The starting design is an antibody Fv against an integron cassette protein from Gammaproteobacteria, which contains an Hfx-Cass5 domain.

Target: MEIEEISKVEILDNEEMHIVLASGGKPGYQMIYREASEVYWDNERKSFKAPAPRKWSYADWFHHIVKVTHSCSIKLVLVNSTQWVNVPSEVKAGICAK

Starting design: VH: EVQLQQSGPELVKPGASVKMSCKASGYTNTFSFIHWVKQKPGQGLEWIGYIYTGDNLIKYNEKFKGKATLTSDKSSSTAYMELSSLTSEDSAVYYCARGLNLNYWGQGTLVTVSA VL: DIVMTQSPATLSVTPGDRVSLSCRASQSVGNQLHWYRQKSHESPRLLIKYASQLESGIPSRFSGSGSGSDFTLSINSVEPEDVGVYYCQNPNVDRYTFGSGTKLEIK

The two are predicted to dock like this:
Amino acid sequence: MEIEEISKVEILDNEEMHIVLASGGKPGYQMIYREASEVYWDNERKSFKAPAPRKWSYADWFHHIVKVTHSCSIKLVLVNSTQWVNVPSEVKAGICAK
Amino acid sequence: EVQLQQSGPELVKPGASVKMSCKASGYTNTFSFIHWVKQKPGQGLEWIGYIYTGDNLIKYNEKFKGKATLTSDKSSSTAYMELSSLTSEDSAVYYCARGLNLNYWGQGTLVTVSA
Amino acid sequence: DIVMTQSPATLSVTPGDRVSLSCRASQSVGNQLHWYRQKSHESPRLLIKYASQLESGIPSRFSGSGSGSDFTLSINSVEPEDVGVYYCQNPNVDRYTFGSGTKLEIK
């Protein structure tokens, strides 16, 4: 099980949510798309990402990404130093409640 | 391309309510942050709140809680704001704007509260 | 709440002048500062985002600088069409705040 600290959770101008890894990730993370629909690795931003929400909330998408990465032996962890950028407080609360 | 079309001007009496609309067009993405902004004649801009139409996430400026109610209709790409218990202090132009950075603005809806 | 204080309240200039408009936040906002212009009888228009990023379609004579609590919008050669009120804004997703505004006039 690879432990990956989250350095930043960010909602971009295109309304995608990005989970940025403190480590900068690994080359193999490009293959995440094979495990589940609509979860990708962004190598330029060093982040796991999903599209802007349609039916699911941002918190639902966060938990889905965590579930998918965990099935790939990657444990994403929020830490006290995690930055939250453009994330409404209600979304952060929903992410952190689980 | 992206356009926000707001409903027409309203002349209303004190104590009444008014509901205005903001319809988005020109984009395929029907979900976005839709903000509402108040501007009294000759004065500055005051942020009221937003609704994220994708999951109905709503945020209000505390000053406008109880005054403004934000809703949306996903099927028509239209956001709404209702102002209640109107007084002369509510006479203003109300803008809608789209995006995290308020990139696109509607033309404004003039509300005049007169006895 | 963060208070955004703009100065001067009114700035009268001659076409061709280089001008600077100031925005001061009551606490540090990093680079979280946007600039808008509102021409008379028009809706506001985004000019600069994140302190220094020029929005698409905005003329290059506009630029932004600063970080933390002190920010500047610069126009390197003012044109008559630049008349209007300029607002800074802190785009905090829990509480957006506009500044007091600076009116730009031609002498």

Numbering runs sequentially along each chain. Binder residues are marked VH or VL, and unmarked residues are the target's. All structures and binding effects here are computed, not measured.

The Fv spans three patches. On the strand and loop from Ile11 to Glu15, VH Ser32 and VH Tyr52 hydrogen-bond to Glu15, while VH Asn101, VL Lys49 and VL Tyr50 engage Asp13. CDR-H1 and CDR-H2 rest against the Pro53 loop and nearby Tyr58. CDR-L3 follows Asn86 to Ser89, where a loop enters a helix, and VH Lys59 pairs with Glu90.

Each mutant is compared with the template, the best design so far.

## VH 31 and VL 49

VH Phe31 in CDR-H1 lies against Pro53 and Arg54, and framework VL Lys49 forms a salt bridge with Asp13. How do you expect VH F31S/VL K49R to affect target engagement?

Engagement is probably much weaker, and no reliable pose emerges. Losing the aromatic ring may be costly, but neither swap can be singled out.

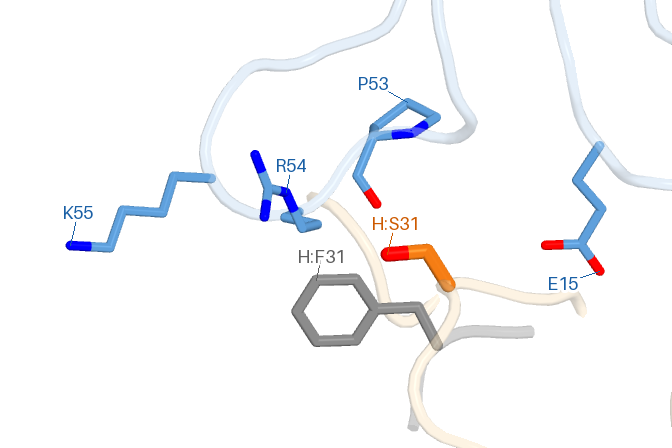
VH F31S, overlaid on the template's pose near Glu15, Pro53, Arg54 and Lys55, with the old side chain gray, the new one orange and target residues blue. Throughout, dashed lines are the polar contacts of just the one model drawn; some don't hold up in repeat predictions, and the text doesn't count them.

## VH 50

VH Tyr50 in CDR-H2 only grazes Pro88. Does Y50R compromise recognition?

Yes, predicted recognition suffers badly, and the Fv finds no convincing placement. So light a contact hardly explains this; perhaps the ring supports the neighboring loops.

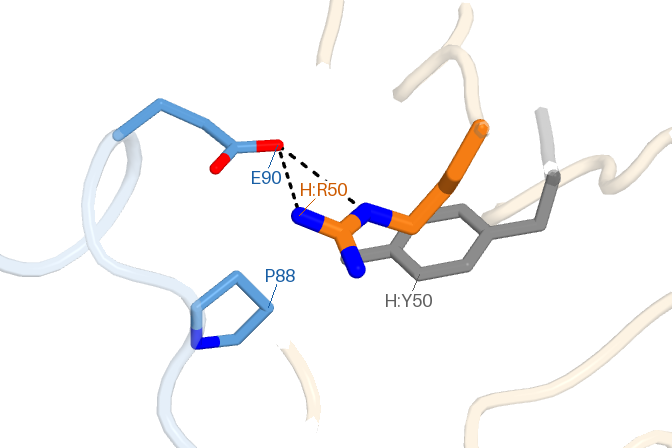
VH Y50R near Pro88 and Glu90.

## VH 54

VH Gly54 in CDR-H2 just brushes Arg54. What does G54L do to affinity?

Nothing meaningful: predicted affinity holds steady, and the template stays. Leucine settles against Pro53 and Arg54, but VH Phe31 loses Arg54, so the changes may cancel.

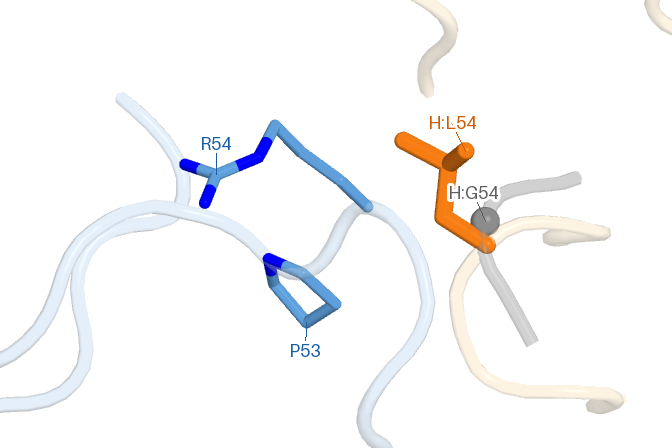
VH G54L beside Pro53 and Arg54.

## VH 55

VH Asp55 in CDR-H2 rests on Ser57. Is D55S a good or bad idea for binding?

A good idea: predicted affinity rises, and this becomes the template. Serine lightly touches Pro53 and Lys55 through Ser57, while VH Tyr52 trades its Tyr58 contact for a hydrogen bond to the Pro53 backbone. A small, neutral, polar side chain may let the loop sit more comfortably.

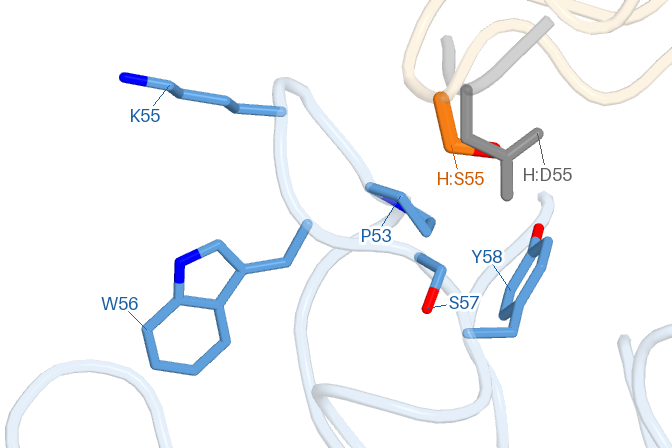
VH D55S with Pro53, Lys55, Trp56, Ser57 and Tyr58.

## VH 100

VH Leu100 in CDR-H3 skims Ile11, Leu12 and Asp13. What engagement would you predict for L100W?

Probably far weaker engagement, with no dependable pose. The indole may be too bulky for this spot.

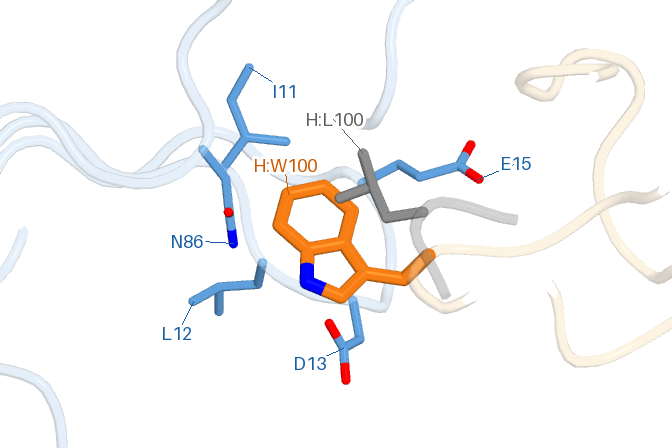
VH L100W, overlaid on the template's pose near Ile11, Leu12, Asp13, Glu15 and Asn86.

## VL 94

VL Asp94 in CDR-L3 hydrogen-bonds to the backbone and side chain of Ser89, close to the similarly charged Glu90. Does D94S compromise recognition?

Yes, severely in the prediction, which yields no trustworthy pose. A carboxylate suits the exposed amides at the start of a helix, and that probably outweighs repulsion from Glu90.

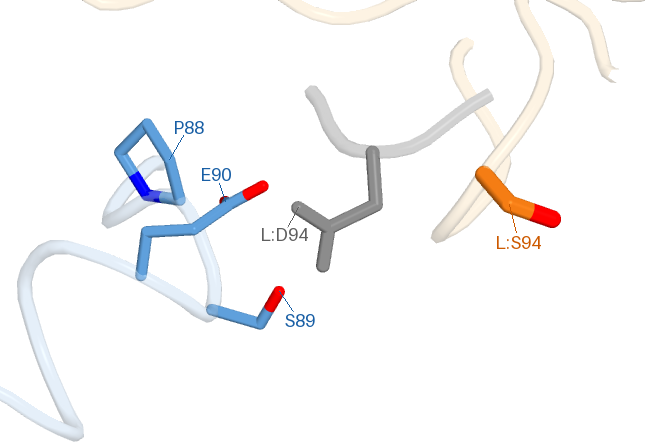
VL D94S, overlaid on the template's pose near Pro88, Ser89 and Glu90.

## VH 52

VH Tyr52 in CDR-H2 lies against Glu15 and Pro53 and hydrogen-bonds to both. What does Y52V do to affinity?

It lowers the predicted affinity. Valine keeps no consistent target contact and is probably too short to reach.

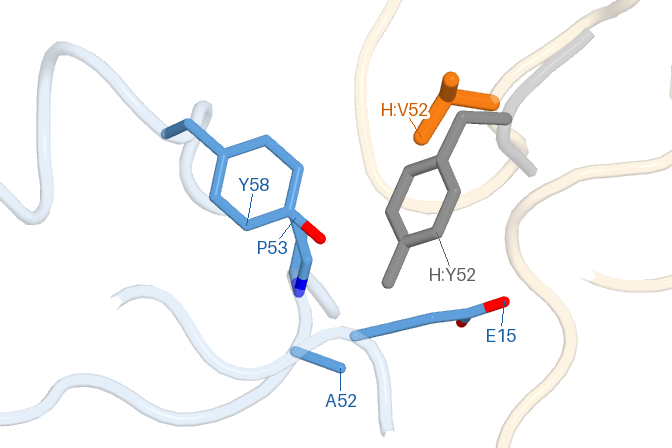
VH Y52V with Glu15, Ala52, Pro53 and Tyr58.

## VH 33

VH Phe33 in CDR-H1 leans on Glu15. Is F33P a good or bad idea?

A bad idea: modelled binding drops sharply. Proline scarcely reaches Asp13, the Fv shifts, and VH Tyr52 loses both hydrogen bonds. New contacts elsewhere apparently cannot offset the missing ring and constrained backbone.

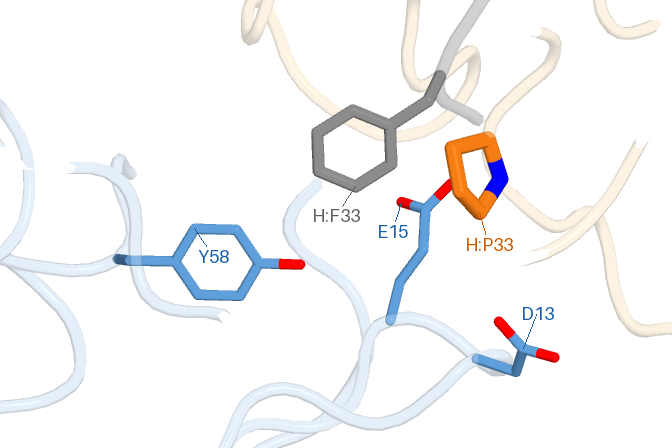
VH F33P with Asp13, Glu15 and Tyr58.

## VH 100 again

VH Leu100 still makes only glancing contact with Ile11 through Asp13. What do you expect of L100I?

Probably weaker engagement. Isoleucine meets Ile11 and Asn86, and VL Tyr50 gains a hydrogen bond to Asn86. However, VH Tyr52 loses its bond to Glu15, which may matter more on this template.

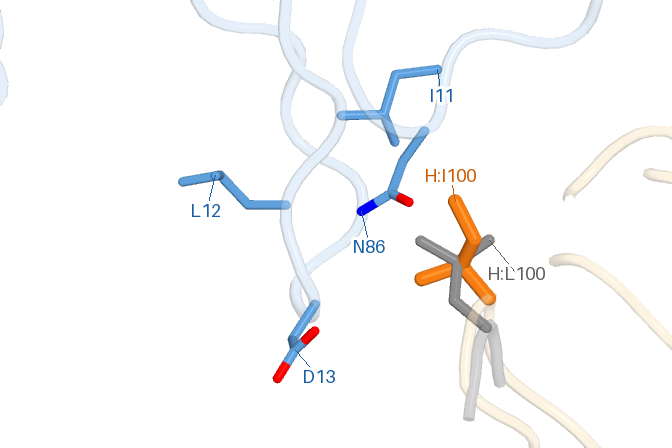
VH L100I with Ile11, Leu12, Asp13 and Asn86.

## VH 99

VH Gly99 in CDR-H3 sits at the edge of contact with Glu15. Does G99N compromise recognition?

Yes, predicted recognition is far poorer, and no credible pose forms. There may be no room for a side chain, or the loop may need glycine's flexibility.

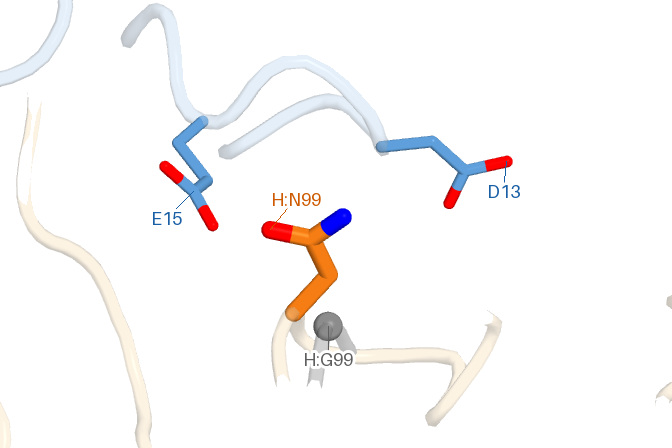
VH G99N near Asp13 and Glu15.

## VH 57

VH Leu57 in CDR-H2 nestles against Pro88 and Val91. What does L57I do to affinity?

Computed affinity falls. Isoleucine touches Glu90 instead, and VH Tyr52 loses both hydrogen bonds. Branching closer to the backbone may disturb the loop's fit.

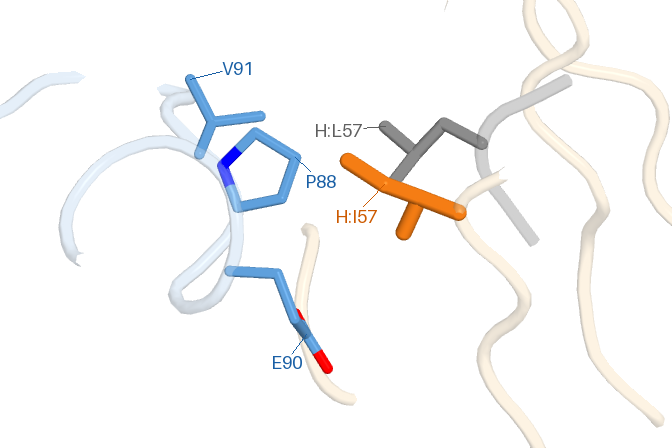
VH L57I with Pro88, Glu90 and Val91.

## VH 52 again

VH Tyr52 still bridges Glu15 and the Pro53 backbone. Is Y52M a good or bad idea?

A good idea: predicted binding strengthens, giving a new template. Methionine lies against Glu15 and Tyr58, and the Fv shifts so that the backbones of VH Thr53 and VH Gly54 hydrogen-bond to Glu15. VH Asn101 and VL Lys49 release Asp13. Methionine seems to offer reach that valine lacks, with flexibility that lets the loop close around the carboxylate.

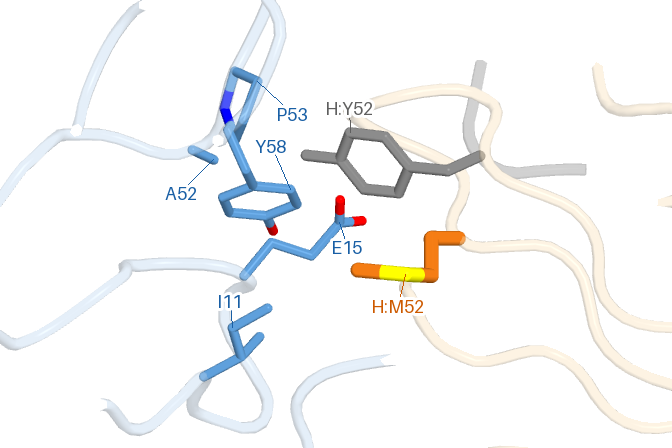
VH Y52M with Ile11, Glu15, Ala52, Pro53 and Tyr58.

## VH 54 and VH 100

VH Gly54 now bonds to Glu15 through its backbone. VH Leu100 contacts Leu12, Asp13 and Asn86, with a backbone hydrogen bond to Asp13. What would you predict for G54S/L100I?

Probably stronger engagement, and the pair joins the template. Both positions keep their contacts, and serine adds a hydrogen bond to the Pro53 backbone. That bond could explain the gain, but neither swap is tested alone on this template.

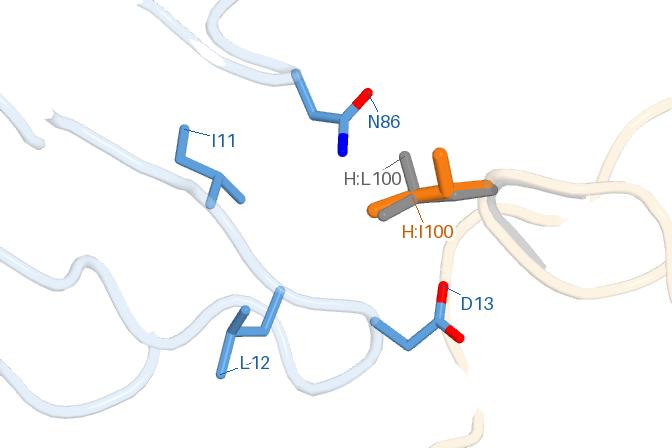
VH L100I with Ile11, Leu12, Asp13 and Asn86.

## VH 54 again

VH Ser54 links Glu15 and the Pro53 backbone through hydrogen bonds. Does S54D compromise recognition?

Yes, heavily, according to the model. Aspartate merely rests on Pro53, the pose moves, and VH Phe33 leaves Ile11 and Asp13. A negative charge probably repels Glu15.

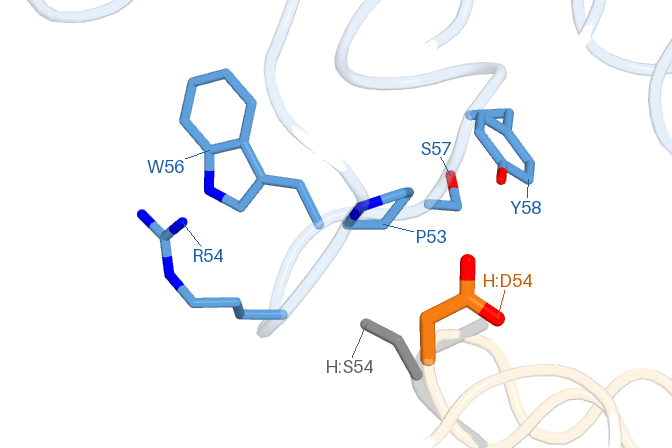
VH S54D, with the template overlaid on the new pose, near Pro53, Arg54, Trp56, Ser57 and Tyr58.

## VH 52 in the current template

VH Met52 sits against Glu15 and Tyr58. What does M52Y do to affinity?

Predicted affinity falls steeply. Tyrosine hydrogen-bonds to Glu15 and the earlier Asp13 contacts return, but the pose shifts and VH Thr53 loses its backbone bond to Glu15. The rigid ring seems to obstruct the loop's closer grip.

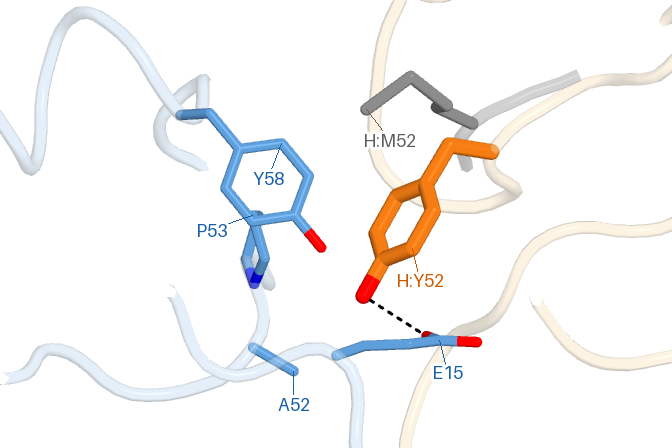
VH M52Y, with the template overlaid on the new pose, near Glu15, Ala52, Pro53 and Tyr58.

## VL 93

VL Val93 in CDR-L3 lies along Asn86, Val87 and Pro88. Is V93W a good or bad idea?

A bad idea, with much weaker binding expected. Tryptophan reaches Val85 and hydrogen-bonds to the Trp84 backbone but gives up Pro88, and VH Ser54 loses its bond to Pro53. The extra bulk may strain the fit across the interface.

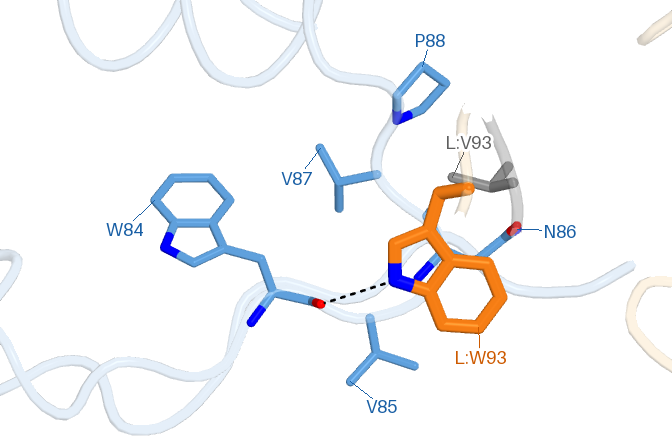
VL V93W along Trp84, Val85, Asn86, Val87 and Pro88.

## VH 55 again

VH Ser55 now touches Pro53 and bonds to Glu15 through both backbone and hydroxyl. What engagement do you predict for S55L?

Probably far weaker engagement. Leucine keeps only the Pro53 contact. VH Ser54 gains a bond to Glu15 but loses the one to Pro53, and VH Leu57 leaves Tyr58. This position seems to need a small hydrogen-bond donor.

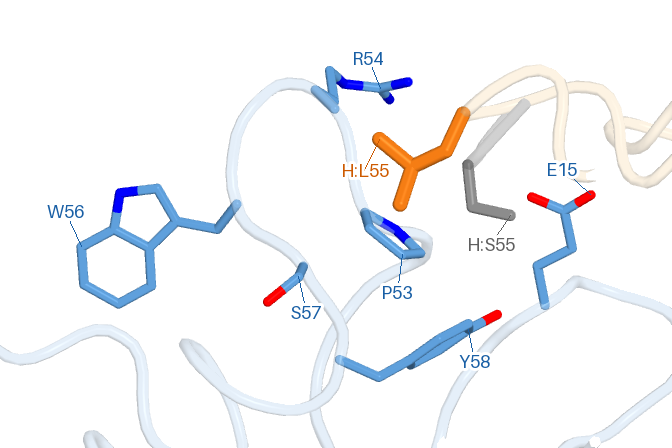
VH S55L with Glu15, Pro53, Arg54, Trp56, Ser57 and Tyr58.

## What this target wants

The best design carries VH Y52M/G54S/D55S/L100I. It is predicted to bind far better than the start, with a confidently modelled interface.

Final design: VH: EVQLQQSGPELVKPGASVKMSCKASGYTNTFSFIHWVKQKPGQGLEWIGYIMTSSNLIKYNEKFKGKATLTSDKSSSTAYMELSSLTSEDSAVYYCARGINLNYWGQGTLVTVSA VL: DIVMTQSPATLSVTPGDRVSLSCRASQSVGNQLHWYRQKSHESPRLLIKYASQLESGIPSRFSGSGSGSDFTLSINSVEPEDVGVYYCQNPNVDRYTFGSGTKLEIK

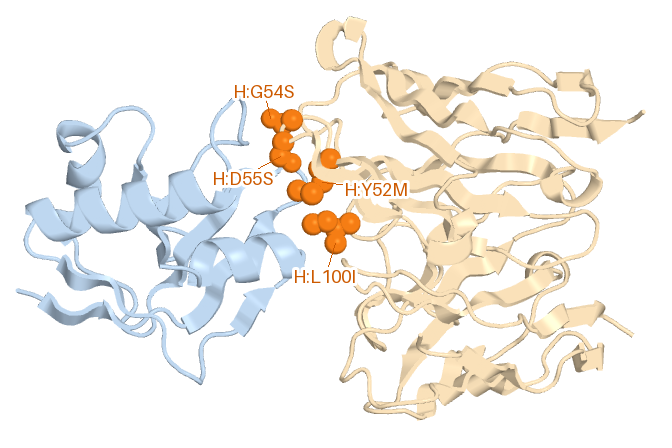
The final complex, with the target pale blue, the binder pale orange and side chains that differ from the start as orange spheres.

Above all, the predictions favor surrounding Glu15 with hydrogen-bond donors: VH Ser32, the backbone of VH 53 to 55, and the hydroxyl of VH Ser55. They prefer flexible methionine at VH 52, against Tyr58, and small neutral polar residues at VH 54 and 55.

Along Ile11 to Asp13, they favor an aromatic ring at VH 33 and a medium aliphatic side chain at VH 100. Along Asn86 to Glu90, they favor compact valine at VL 93 and aspartate at VL 94, with VH Lys59 supplying a salt bridge. VH Tyr50, VH Leu57 and VH Gly99 look best left alone.

The predictions argue against acidic residues at VH 54 or 55, leucine at VH 55, proline at VH 33, and tryptophan at VH 100 or VL 93. New contacts seldom appear to pay when they loosen the hold on Glu15 or Pro53.